This site poses a problem of mixed chemistry: a binder has to cover exposed hydrophobic side chains, satisfy the backbone of a loop and accommodate nearby charges of both signs. The target is an aminotransferase class I/class II large domain-containing protein from a Candidatus Rokubacteria bacterium, and the binder is a 69-residue minibinder. Nothing here is measured; structures and outcomes alike are computed.

Target sequence: MAGEFDRRRHAIVDGLNRIPGIRCPMPQGAFYAFPDVAGLFGRRWRGKPLRGSADVTTFLLEAARVAVVPGADFGSDRHLRLSYACGLDSIEEGLRRIGTACDGLGS

Starting binder: MSESEKEVIKLLFKLYEKTGKPKSKDAESFIEELASEYIIFDKDLVKILYKKMKEQGASTPEELEKLFQ

Co-folded model of the target and the binder:
């Protein structure tokens, strides 16, 4: 039963998995994706290494104008929480911004 | 509202202030301005802003920001 919900889920999971350093499992029936962003740890933004989910959250807000929730609230400092209940256009733009920002990270 | 959502909102206001001043003069229009400028992957964040604005009586963007200090 493909539908709007399923399209949004695939768009966000596939988009996140295309970003080097991010691995996102397929969510099971929730409106949330929980990407593992530990592959970004140690990468530098403005000379400072990303060291955990809070650093990645700050980075995405500053560099991409994308707001996410750090996984520290849910017992994992290597995951984020992203709601994909927004429209498909917003999902695609958010993924574009995240990808562009991550491309700009240094070593 | 979770503590992480509160911290994300506080950071959002801090960073938006650095990029300039709000174009909107009232708090409700300012929330819509933030929602148009940012892609927000949290379904409750905007609701939290509206709820605080209405419950605490914020009229301006500055008043709204102060509610999260």
């Amino acid at each position: 039963m493909a539908g709007e919900f399923d399209r949004r889920r695939h768009a966000i999971v596939d988009g996140l998995n295309r970003i080097p350093g991010i691995r996102c499992p397929m969510p099971q029936g929730a409106f949330y994706a929980f990407p593992d962003v530990a592959g970004l740890f140690g990468r530098r933004w403005r000379g400072k290494p990303l060291r955990g989910s809070a650093d990645v959250t700050t980075f995405l807000l500053e560099a991409a104008r994308v707001a996410v929730v750090p996984g520290a609230d849910f017992g994992s400092d290597r995951h984020l929480r992203l709601s994909y209940a927004c429209g498909l256009d917003s999902i695609e733009e958010g993924l574009r911004r995240i990808g562009t920002a991550c491309d700009g990270l240094g070593s | 509202m979770s503590e992480s959502e509160k911290e994300v909102i506080k950071l959002l206001f801090k960073l938006y202030e650095k990029t300039g001043k709000p174009k909107s003069k009232d708090a409700e229009s300012f929330i819509e301005e933030l929602a148009s400028e940012y892609i927000i992957f949290d379904k409750d964040l905007v609701k939290i802003l509206y709820k605080k604005m209405k419950e605490q009586g914020a009229s301006t963007p500055e008043e709204l920001e102060k509610l999260f200090q």

The starting design is the first incumbent. Its first helix lies against target T58, L61, E62 and P70, while its loop residues I39 and F41 form backbone hydrogen bonds with target R65, A67 and S83. Residues belong to the binder unless marked as the target's.

## Mutant 1

The binder is modified through E37→D/F41→L, and its predicted affinity falls sharply. In helix 2, the shorter D37 loses the salt bridge to target R65. L41 keeps its backbone bonds but no longer reaches target I12, C86, I91 or G94, and E5 loses its salt bridge to target R81. The contacts do not reveal which loss, if any, causes the fall.

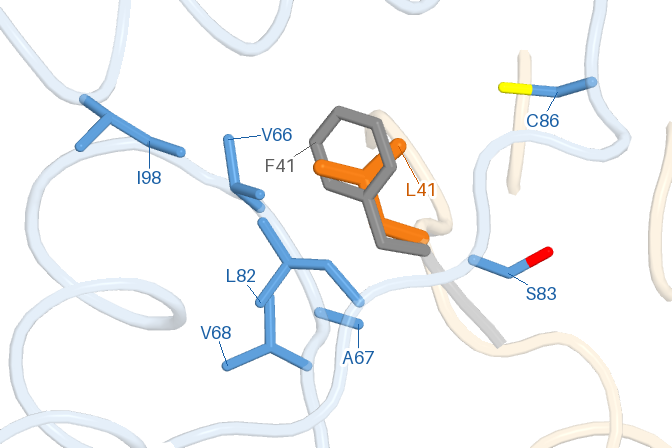
F41→L near target V66, V68 and L82, with the old side chain gray, the new one orange and target residues blue. Each close-up shows one of several predicted models, with close polar atoms joined by dashes; a bond that most other predictions lack is treated as absent in the text.

## Mutant 2

In mutant P22→Q/F41→L, predicted binding is enhanced. Loop position 22 has no lasting target contact before or after. L41 again covers less than phenylalanine, resting on target V66 and L82 with its backbone bonds intact, while D44 gains a hydrogen bond to target Y32 and a salt bridge to target R81. Mutant 1 shares the leucine, so it cannot alone explain both outcomes. Both edits pass into the new incumbent.

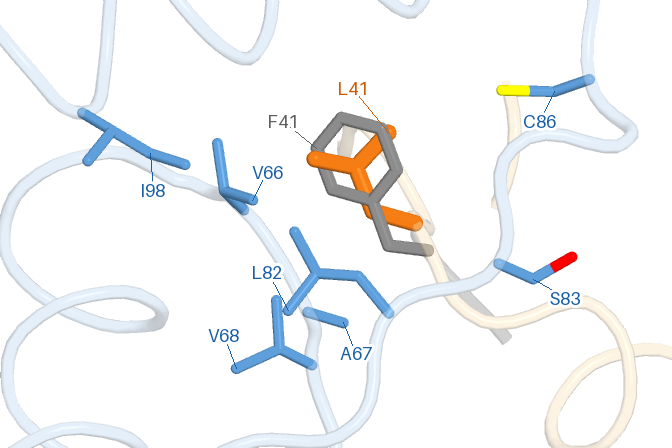
F41→L beside target V66, A67, L82 and S83.

## Mutant 3

With I40→R/L41→Q, the binder is predicted to grip the target far worse. These loop residues previously lay against target A67, V66 and L82, and the mutant cannot be placed reliably. Burying polar groups on this hydrophobic patch is probably costly.

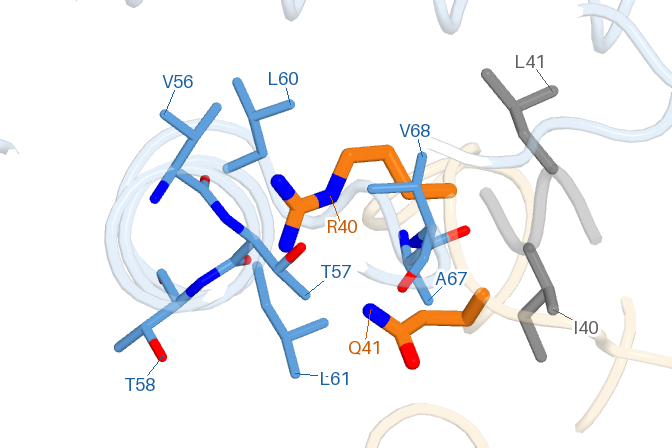
I40→R/L41→Q laid onto the incumbent's pose, near target L61, A67 and V68.

## Mutant 4

Under T19→Y/L45→M, modelled affinity moves steeply downward. In the incumbent, T19 in helix 1 grazes target R65, and L45 in helix 3 rests on target V69. The mutant has no dependable binding geometry, so a poor fit of the bulky tyrosine or flexible methionine is only a guess.

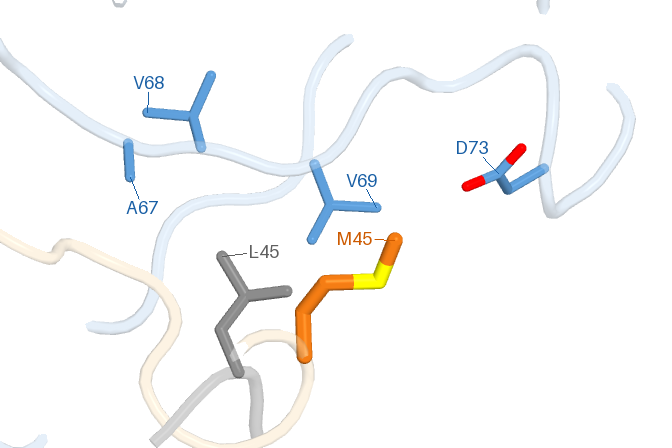
L45→M near target V68, V69 and D73.

## Mutant 5

If E17→V/M53→Q is made, predicted binding is comparable. Neither position, in helices 1 and 3 respectively, engages the target steadily before or after, which may explain the tolerance. New contacts from E37 and K43 bring no evident benefit, and the incumbent stays.

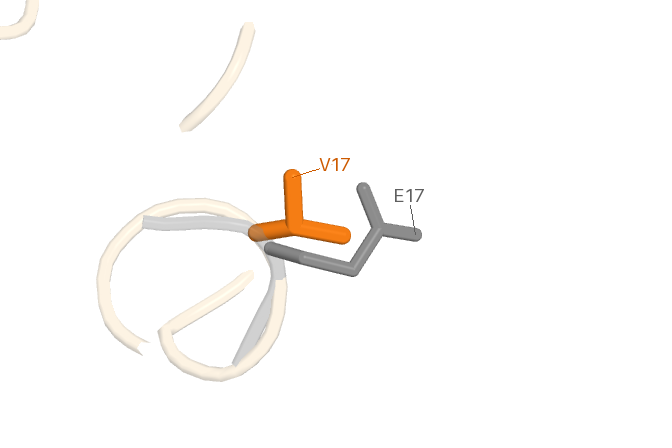
E17→V, with no target residue close enough to draw.

## Mutant 6

Y38→R/D44→S leaves predicted affinity greatly diminished versus the incumbent. Loop residue Y38 lay against target L61 and R65, whereas arginine loses that packing and probably repels target R65. In helix 3, S44 retains only a hydrogen bond to target R81. I40 gains backbone bonds to target R65 and A67, suggesting that the loop slips.

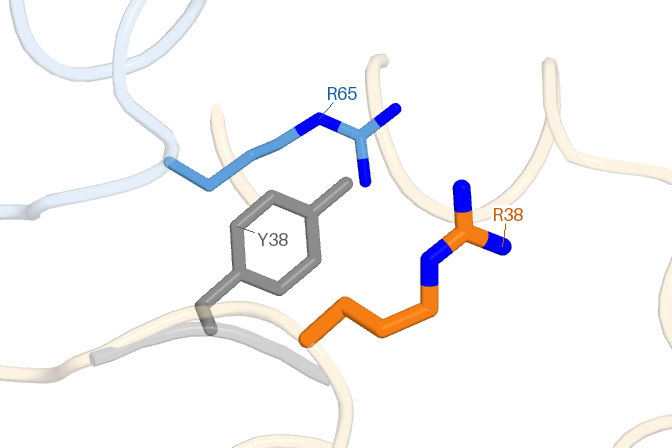
Y38→R beside target R65, with the old binder laid onto the new pose.

## Mutant 7

The binder is modified through I39→Q/L41→E, and its computed affinity plunges. I39 previously nestled against target S90, E93, G94 and R97, and L41 against target V66 and L82. No reliable complex emerges, plausibly because both hydrophobic anchors turn polar, one of them charged.

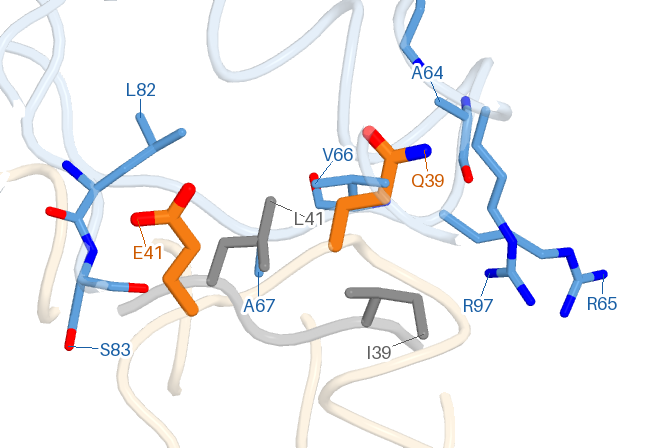
I39→Q/L41→E laid onto the incumbent's pose, near target V66, L82 and R97.

## Mutant 8

In mutant L11→M/E37→L, predicted binding is diminished. M11 in helix 1 meets target T58 and L61 as leucine did. L37 gives up the salt bridge and only brushes target R65 and R97. Removing a negative charge near two arginines may hurt, though the methionine could also contribute.

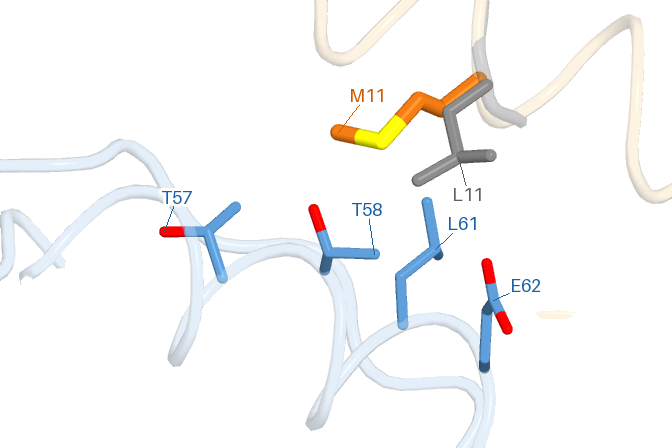
L11→M beside target T58 and L61.

## Mutant 9

With L15→D/K43→Q, the binder is predicted to grip the target better. In helix 1, D15 loses contact with target L61 and sits near the like charge of target E62, but K18 gains a salt bridge to that glutamate. K21 also approaches the like-charged target R65. In helix 3, Q43 keeps target A85 and loses target S83. These mostly unfavorable-looking changes do not explain the gain. Both edits are carried into the new incumbent.

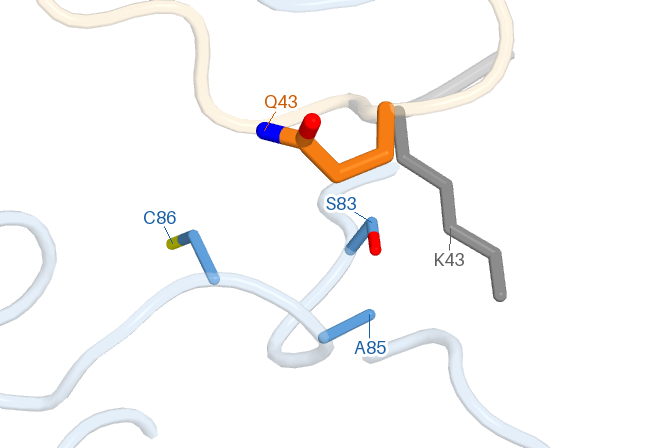
K43→Q near target S83, A85 and C86.

## Mutant 10

Under S2→T/E37→D, modelled affinity hardly moves, and the incumbent stays. Near the N-terminus, T2 keeps the hydrogen bond to target D73 and adds packing against it. D37 loses the salt bridge to target R65 but remains acidic, so charge may matter more here than that particular bridge. E37→D is thus not always costly, despite mutant 1.

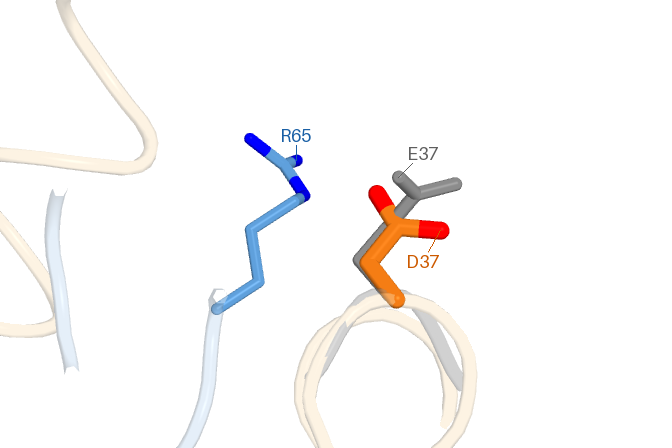
E37→D beside target R65.

## Mutant 11

If S2→T/E28→I is made, binding is expected to be comparable. Threonine again keeps a hydroxyl for target D73 while adding contact with it, and position 28 in helix 2 has no stable target partner either way. Neither edit is kept.

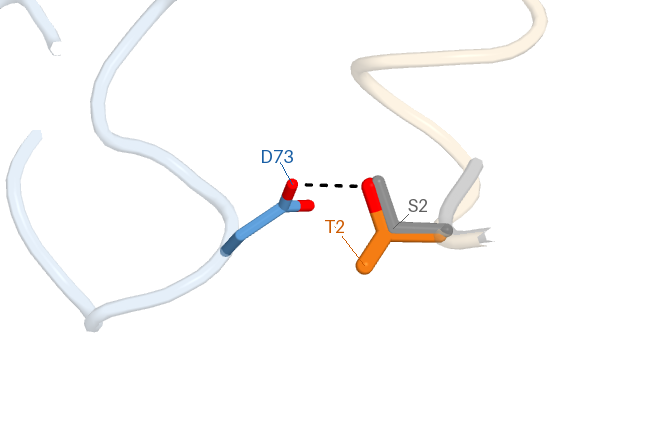
S2→T beside target D73.

## Mutant 12

S2→T/M53→A retains the incumbent's predicted affinity and is not adopted. T2 behaves as before, S4 gains a backbone hydrogen bond to target D73, and D15 stops resting on target E62. Position 53 tolerates a second replacement, presumably because it makes no steady target contact.

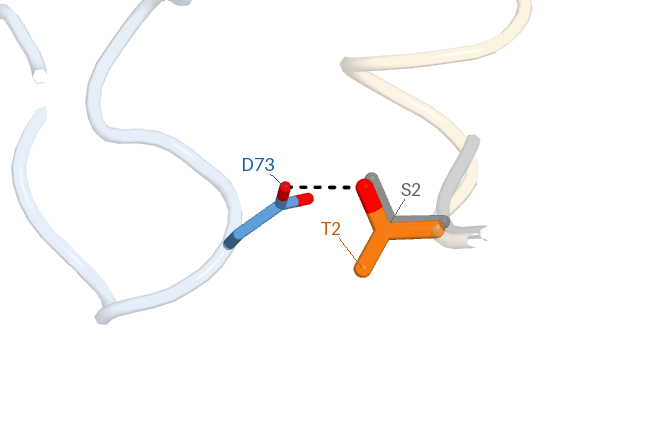
S2→T and target D73.

## Mutant 13

The binder is modified through Y38→F/D42→E, and its predicted affinity falls sharply. F38 still lies against target L61 and R65. In the same loop, E42 keeps the salt bridge to target R81 and adds packing on it and on target V68. Elsewhere, K18 loses target E62 and Q43 loses target A85. The contacts do not account for so large a fall; the missing hydroxyl, the longer acid or both may matter.

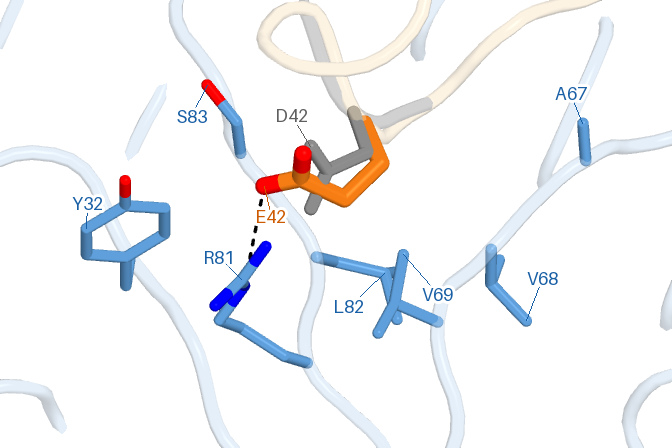
D42→E among target V68, V69 and R81.

## Mutant 14

In mutant K18→Q/D44→N, predicted binding is preserved. Q18 loses the salt bridge to target E62, and N44 only skims target Y32 and R81. The bridges that appeared in mutants 2 and 9 therefore look dispensable, making them doubtful explanations for those gains. The incumbent stays.

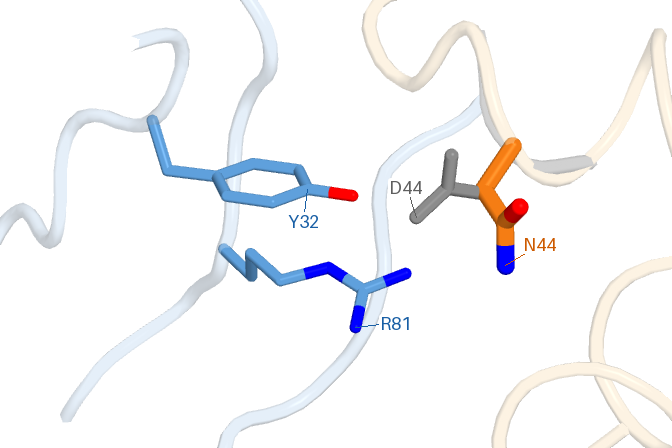
D44→N near target Y32 and R81.

## Mutant 15

With I40→H/L41→Q, the binder is predicted to grip the target far worse. H40 still touches target A67. Q41 keeps leucine's contacts and adds a hydrogen bond to the backbone of target S90. One extra bond may not repay stripping water from an amide, consistent with mutants 3 and 7, although histidine may share the blame.

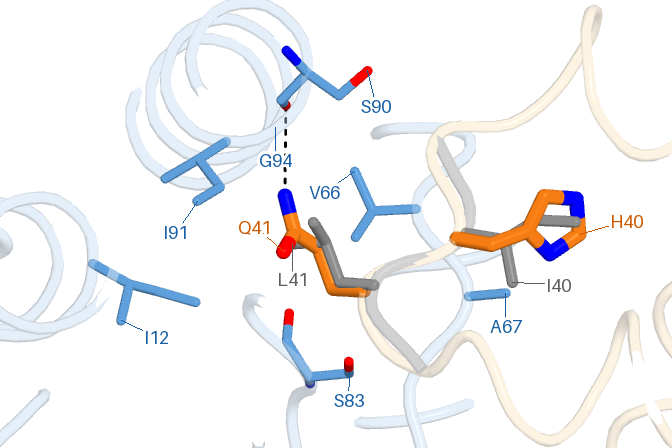
I40→H/L41→Q near target V66, A67 and S90.

## Mutant 16

Under V8→N/Y38→D, computed affinity moves far downward. V8 in helix 1 lightly touched a largely nonpolar surface including target L61, V68 and P70, while Y38 covered target L61 and R65. The mutant has no trustworthy placement, perhaps because both edits remove nonpolar surface.

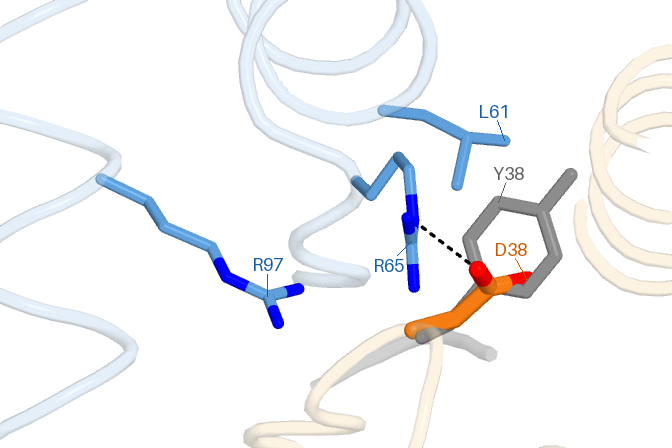
Y38→D near target L61, R65 and R97.

## The resulting design

The best design overall is mutant 9, which carries L15→D/P22→Q/F41→L/K43→Q and is predicted to bind better than the start.

Final sequence: MSESEKEVIKLLFKDYEKTGKQKSKDAESFIEELASEYIILDQDLVKILYKKMKEQGASTPEELEKLFQ

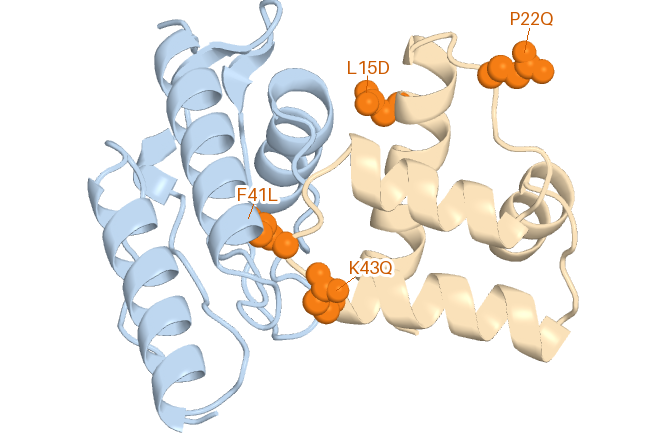
The final complex, with the target pale blue, the binder pale orange and side chains that differ from the start as orange spheres.

## What this target wants

The predictions favor an interface built on binder loop 38–42, whose backbone pairs with target R65, A67 and S83. They favor hydrophobic side chains at 39, 40 and 41, tyrosine at 38 against target L61 and R65, and aspartate at 42 facing target R81. Leucines at 11 and 45 and an acid at 37 also appear worth keeping. Because edits come in pairs, each of these preferences is an inference.

Positions 2, 17, 28 and 53 appear tolerant, and the salt bridges from 18 and 44 optional. The predictions argue against polar or charged replacements at 39–41, a charge of either sign at 38, and assuming that conservative edits in this loop are safe.